A phenylalanine on one of the target's helices, flanked in sequence by leucine and valine, is the most distinctive residue of the site examined here. The target is a Fictibacillus protein of the polyketide cyclase/dehydrase and lipid transport family, possibly a single domain of it, and the binder is a nanobody, numbered sequentially along its chain. Every structure below is a computed model of the pair, and every binding outcome is a prediction drawn from those models.

Target sequence: MKSLRTECVLPYPVDVVWKVISDTEKHALWNPQIVSIKGECNKGSSLSVCVRSPVGGGVPFRFKASVKDFDSGKKLAWTGGIPGIMTGYHYWELTGLGDQTRVVQGEVFTGLFTSVLSQKRIDTMRPAYESANTGLEDYLKRHF

Starting nanobody: EVQLVESGGGLVQAGGSLRLSCVASGITIRNAALAWYRQPPGNERDWVATIYKGSTGYADSVKGRFTVSRDNAKNTLYLQMNSLEPEDTATYYCWDFENDIWGQGTLVTVSS

Structure prediction before any mutation:
């Protein structure tokens, strides 16, 4: 099993951060990993997601994602990925810390090709996930 | 340095057949996790077929018509395309999953 986990603490209450994260159609405005997300974001819903390669400037991948968790103020997660290759469980977990929010963003990889997912490939993916966290904070500064 | 070079594309009439080749260097194709993708004109790249060790997989739109294979002695990945349809028109790419390396592509045009 291969996974990637990032963490940051944002100087905004959890309700404010959740409002941004749960509005998946606006993710493309702040998350460099996202070209577009379309569809209703509710547990069990299907989303059409187009992402950029985590190695920067790469070929976009489009896939259908299944929303697995939608727990208001706490967790958003979906599964999706490259057919015949690999599935990702992509998650956002929020913890309120008074006027601040701890944000955990990560990915758990499963599927046929996970055994060839090298540490080199994982290392090249991490900056893209961290850029999403930076984009989230910048967006919050602009709008809240 | 890993390189993938596709060839074998061209113009073919509907119902026809074509075999694409992807010659690899810098990797040993025997154990590589490899895929074929295609990009129709004006569209995004779509998955076509996957091969890893003894396992293969195919997109629903090509099952029964396309076969992925490799020749370890020639370090070459193949895509045999039969019963071609106009919607199979695309630039075809091979992809090395582990190194995230794409070939330059080979154009297939299927006329009606």
């Amino acid at each position: 099993m291969k996974s990637l986990r990032t963490e940051c603490v944002l100087p905004y209450p959890v309700d404010v951060v959740w409002k941004v994260i749960s509005d998946t159609e606006k993710h493309a405005l702040w998350n460099p990993q996202i070209v577009s997300i379309k569809g209703e974001c509710n547990k069990g819903s299907s989303l059409s997601v187009c992402v950029r390669s985590p190695v920067g400037g790469g070929v976009p991948f489009r896939f259908k994602a299944s929303v697995k968790d939608f727990d208001s103020g706490k967790k958003l997660a979906w599964t999706g990925g490259i057919p015949g290759i690999m599935t990702g469980y992509h998650y956002w977990e929020l913890t309120g810390l008074g006027d601040q929010t701890r944000v955990v963003q990560g990915e758990v990889f499963t599927g046929l090709f996970t055994s060839v997912l090298s540490q080199k490939r994982i290392d090249t993916m991490r900056p893209a996930y961290e850029s999403a966290n930076t984009g989230l904070e910048d967006y919050l500064k602009r709008h809240f | 340095e890993v390189q993938l070079v596709e060839s074998g594309g061209g113009l073919v009439q509907a119902g026809g057949s074509l075999r694409l080749s992807c010659v690899a260097s810098g990797i040993t194709i025997r154990n590589a996790a490899l895929a074929w993708y295609r990009q129709p004109p004006g569209n995004e790249r779509d998955w076509v077929a996957t091969i890893y060790k003894g396992s293969t997989g195919y997109a629903d739109s090509v099952k029964g018509r396309f076969t992925v294979s490799r020749d370890n002695a020639k370090n070459t990945l193949y895509l045999q395309m039969n019963s071609l349809e106009p919607e199979d028109t695309a630039t075809y790419y091979c992809w090395d999953f582990e190194n995230d390396i794409w070939g330059q592509g080979t154009l297939v045009t299927v006329s009606s």

That phenylalanine, the target's F113, is initially met by binder residues A33, T50, Y52 and F97. The nanobody's framework also takes part: E44 forms a salt bridge with target R62, W47 rests on P83, and R45 and W102 lie against V59. The starting design serves as the first running best.

Introduced into the running best, D to S at position 100, in CDR3, produces a predicted gain in binding. The aspartate hydrogen bonds to target S53 and lies against R121. The serine instead hydrogen bonds to R121 and to the backbone of P54 and V55. Binder W95 and F97 also gain contact with V55, and W102 bonds to the backbone of G56. A short, neutral hydroxyl appears to let this target loop settle against the binder, and the change is carried forward.

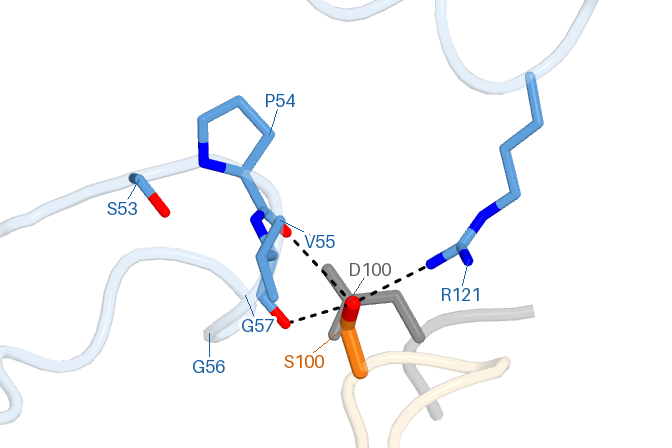
D to S at position 100 near target S53, P54, V55 and R121, with the old side chain gray, the new one orange and target residues blue. These views use one predicted model apiece and draw its polar contacts as dashes; the description keeps to bonds found in a majority of the models.

Following S to Q at position 100, the modelled complex is less stable. Glutamine keeps the bond to the target's P54 backbone and leans on V55, but loses the bonds to the V55 backbone and R121. Its amide probably reaches too far to reproduce the serine's arrangement, and serine stays.

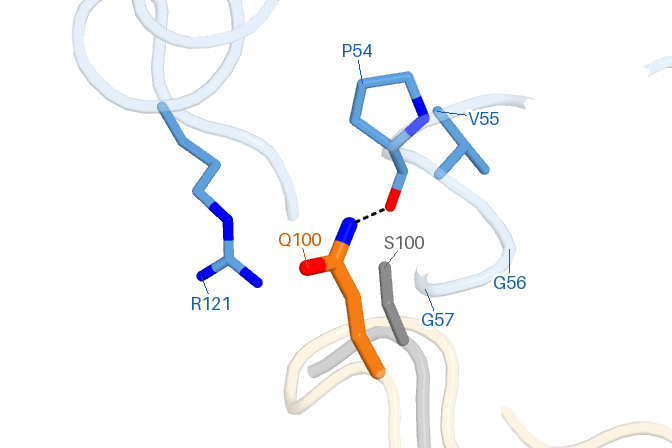
S to Q at position 100, beside target P54, V55 and R121.

For the mutant combining A to P at position 33 with S to N at position 100, predicted binding moves downward. Proline, in CDR1, touches target F113 as alanine does. Asparagine bonds to the V55 backbone and contacts G56, but gives up the bonds to P54 and R121. Elsewhere, binder W102 loses its bond to G56 and R45 loses F61, while E44 gains P60. The weakened hold on the loop may explain the loss, although the two changes cannot be separated. Neither is kept.

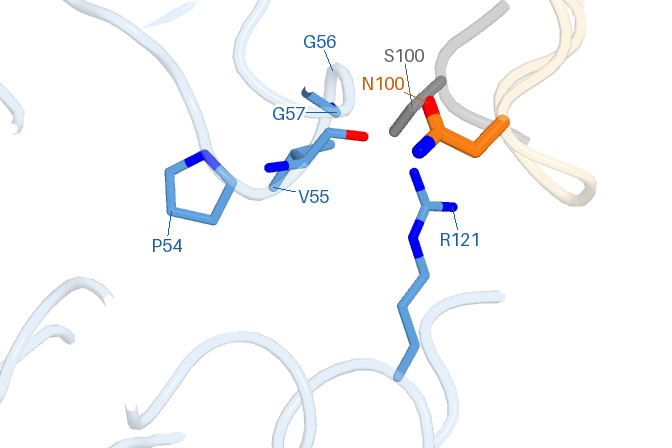
S to N at position 100, with target P54, V55, G56 and R121.

In short, Y to W at position 52 likely means much worse binding. This CDR2 tyrosine lies across target L112, F113 and V116, whereas the tryptophan mutant cannot be placed reliably on the target. The larger ring may not fit against this helical surface, so tyrosine is retained.

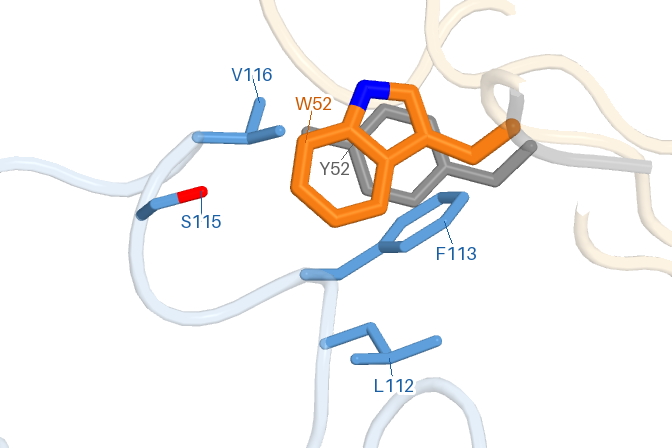
Y to W at position 52, next to target L112, F113 and V116.

S to G at position 55, also in CDR2, is a large predicted regression from the running best. The binder's serine only grazes target L112, and glycine makes no lasting contact. So small a difference in contacts does not explain the result, though added flexibility in CDR2 might. The change is discarded.

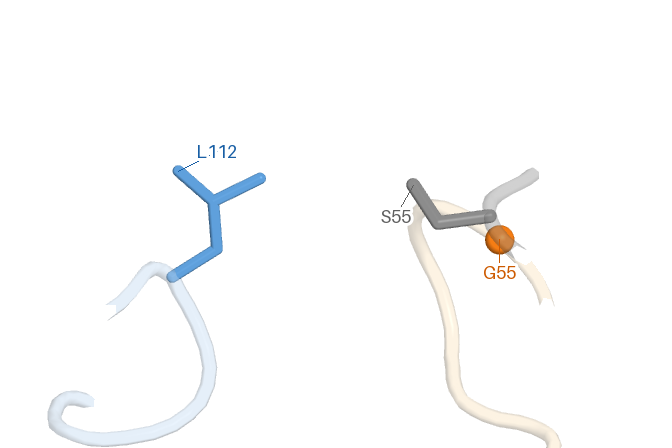
S to G at position 55, near target L112.

Placed in the running best, W to S at position 95 produces a large loss in predicted binding. The CDR3 tryptophan rests against target V55, and with serine the model finds no dependable binding arrangement. Removing so much nonpolar bulk plausibly leaves the target loop unsupported, and tryptophan stays.

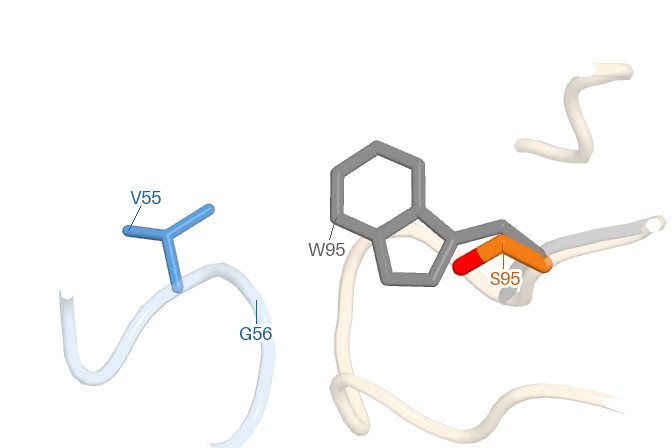
W to S at position 95, overlaid on the earlier design's pose beside target V55 and G56.

After F to M at position 97, the complex is predicted to be about equally stable. Phenylalanine reaches from CDR3 to target V55, M86, F113 and L117, while methionine keeps only M86 and F113. Binder T50 gains I82 and S55 gains I85, while E98 loses V116. A flexible hydrophobic chain seems an adequate substitute, perhaps helped by these shifts, but the running best is unchanged.

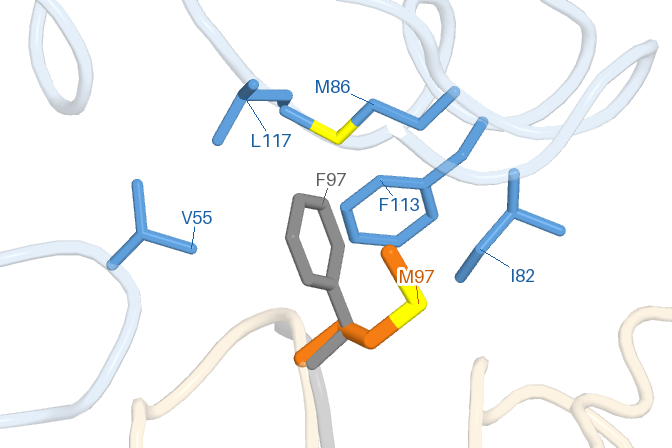
F to M at position 97, among target V55, M86, F113 and L117.

With Y to D at position 52, the predicted direction of binding is sharply downward. The tyrosine's contacts with target L112, F113 and V116 give way to an uncertain placement of the whole binder. A short, charged side chain is presumably a poor partner for this nonpolar patch. Together with the tryptophan result, this suggests that both shape and chemistry matter here, and tyrosine remains.

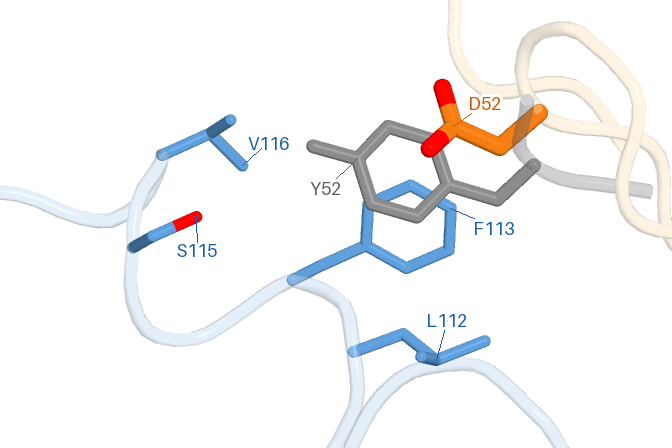
Y to D at position 52, facing target L112, F113 and V116.

The brief verdict on W to L at position 95 is likely no change in binding. Leucine merely brushes target V55, where tryptophan makes fuller contact. Since leucine is tolerated and serine is not, the position may need hydrophobic bulk more than an aromatic ring. The running best keeps tryptophan.

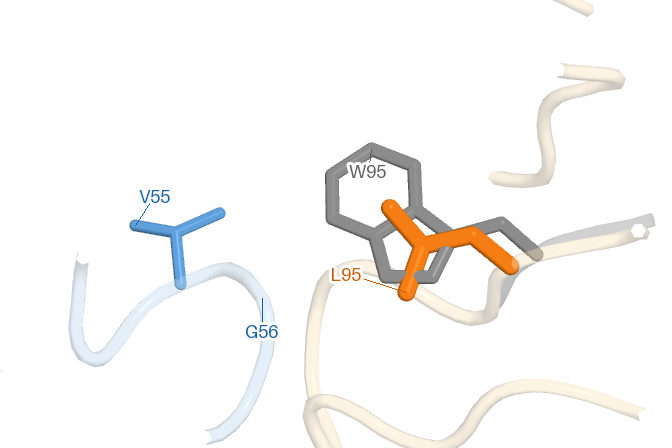
W to L at position 95, alongside target V55 and G56.

Pairing N to Y at position 99 with S to G at position 100 gives a predicted regression from the running best. Position 99 has only marginal contact with target R121 before and after. Glycine sits loosely near V55, G56, G57 and R121, with none of the serine's hydrogen bonds. The missing hydroxyl is a plausible cause, but the tyrosine may contribute, and both changes are dropped.

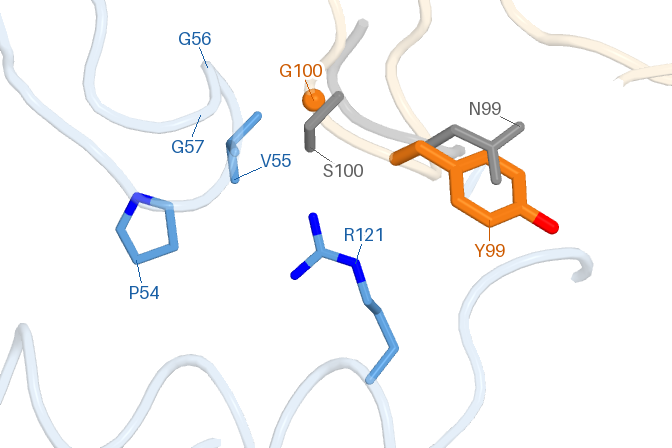
S to G at position 100 and N to Y at position 99, near target V55, G56, G57 and R121.

Introduced together, A to I at position 33 and W to V at position 95 produce a large predicted loss in binding. The original residues contact target F113 and V55 respectively, and the mutant has no trustworthy bound position. Isoleucine may crowd F113, or valine may be too small to replace tryptophan. Neither is tested alone, and neither is kept.

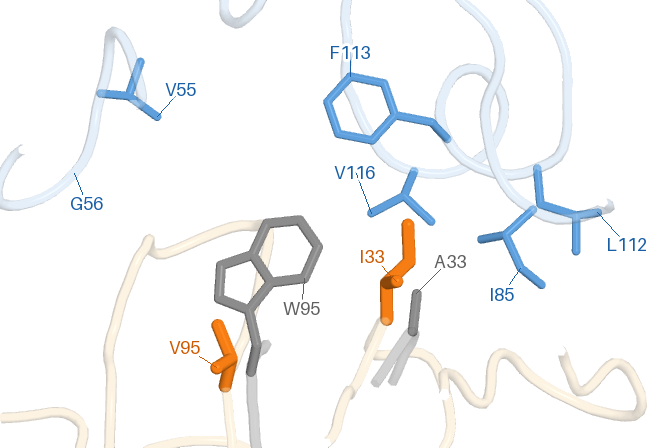
A to I at position 33 and W to V at position 95, with target V55, I85 and F113.

Following A to G at position 33 and G to Y at position 57, the modelled complex is more stable. At position 33, alanine's contact with target F113 becomes a light touch on I85 and F113. At position 57, in CDR2, a glycine that skims I85 becomes a tyrosine lying against G84, while binder E98 loses V116. The ring may profit from the exposed backbone of the target's glycine, and the smaller residue 33 may ease the fit. The credit cannot be divided, and both changes are carried forward.

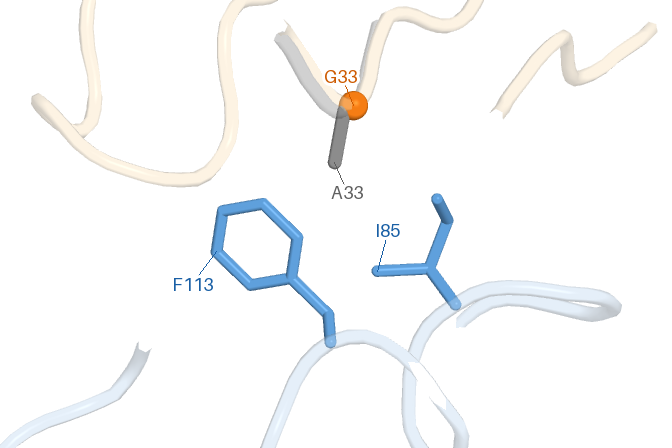
A to G at position 33, near target I85 and F113.

For A to V at position 35, predicted binding moves upward. This CDR1 alanine has no consistent partner on the target, whereas valine reaches I82 and I85. Binder Y37 also gains a hydrogen bond to the R62 backbone, and Y57 gains contact with P83. The added methyl groups probably fill a nonpolar gap beside the isoleucines, and valine joins the running best.

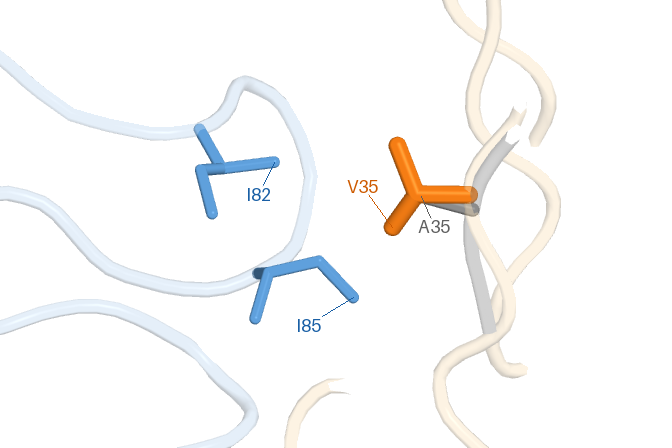
A to V at position 35, beside target I82 and I85.

V to L at position 35 with S to R at position 100 amounts to likely no change in binding. Leucine preserves the contacts with target I82 and I85. The serine by this stage bonds to the P54 and V55 backbone and touches V55. Arginine holds only P54, by backbone bond and direct contact, and brings its positive charge near R121. The new Y37 bond and the Y57 contact with P83 disappear. The contacts do not explain why these apparent costs leave the outcome level, and the running best stands.

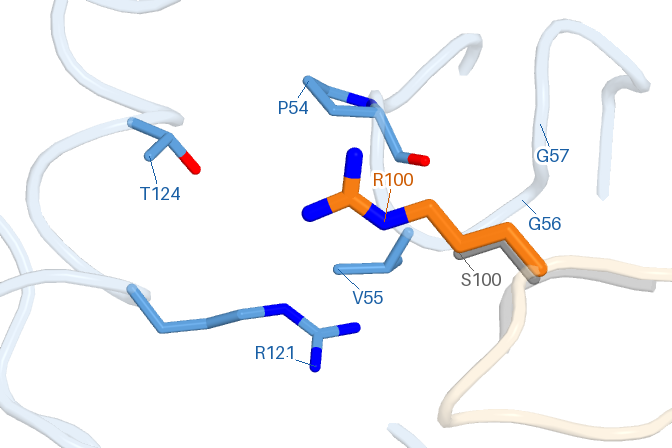
S to R at position 100, with target P54, V55 and R121.

F to M at position 97 with S to Y at position 100 marks a large predicted regression from the running best. Here F97 contacts target V55, I82, I85, M86 and F113, and S100 bonds to the loop backbone, but the mutant yields no credible docking arrangement. Methionine's earlier neutrality casts suspicion on the rigid, bulky tyrosine, although that test used a different background. Both changes are rejected.

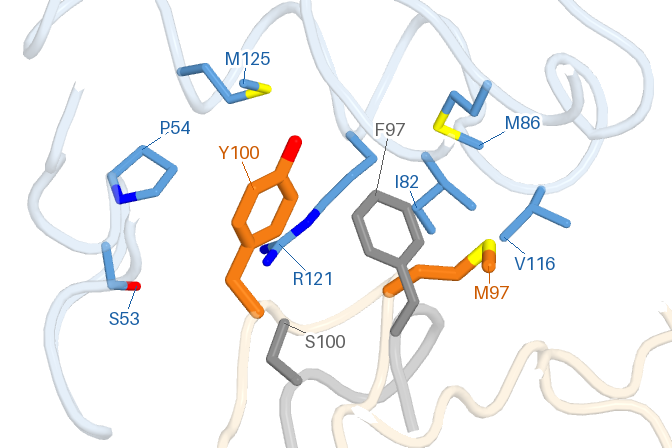
F to M at position 97 and S to Y at position 100, among target P54, I82, M86 and R121.

The best design overall carries A to G at position 33, A to V at position 35, G to Y at position 57 and D to S at position 100. It is predicted to bind far better than the starting nanobody, and its interface is modelled with confidence.

Final nanobody: EVQLVESGGGLVQAGGSLRLSCVASGITIRNAGLVWYRQPPGNERDWVATIYKGSTYYADSVKGRFTVSRDNAKNTLYLQMNSLEPEDTATYYCWDFENSIWGQGTLVTVSS

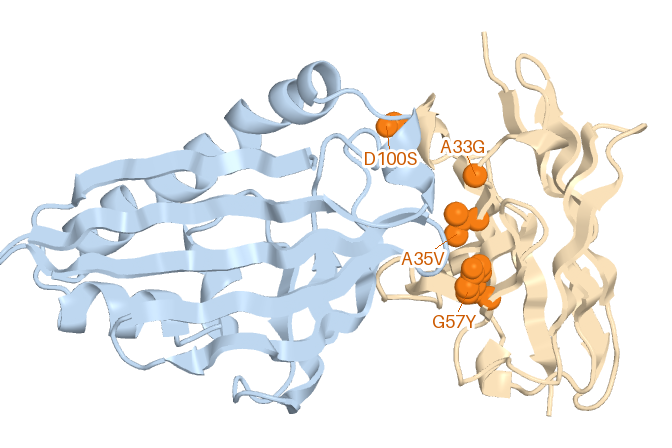
The whole final complex, with the target pale blue, the binder pale orange and the side chains that differ from the start as orange spheres.

The predictions favor a binder that covers the target's nonpolar surface, from I82 and I85 to L112 and F113, while hydrogen bonding to the loop from P54 to G56. The nonpolar surface is best served by tyrosine at binder position 52, phenylalanine or possibly methionine at 97, and a modest aliphatic residue such as valine at 35. Glycine at 33 and tyrosine at 57 are favored as a pair. The loop prefers serine at 100 and a large hydrophobic residue, tryptophan or leucine, at 95. Framework Y37, E44, R45 and D46 engage target F61 and R62, with salt bridges from the acidic residues to R62, though these positions remain untested. The models argue against tryptophan or aspartate at 52, glycine at 55, serine at 95 and glutamine at 100. With less certainty, because they appear only in paired changes, they also disfavor proline or isoleucine at 33, valine at 95, tyrosine at 99, and asparagine, glycine or tyrosine at 100.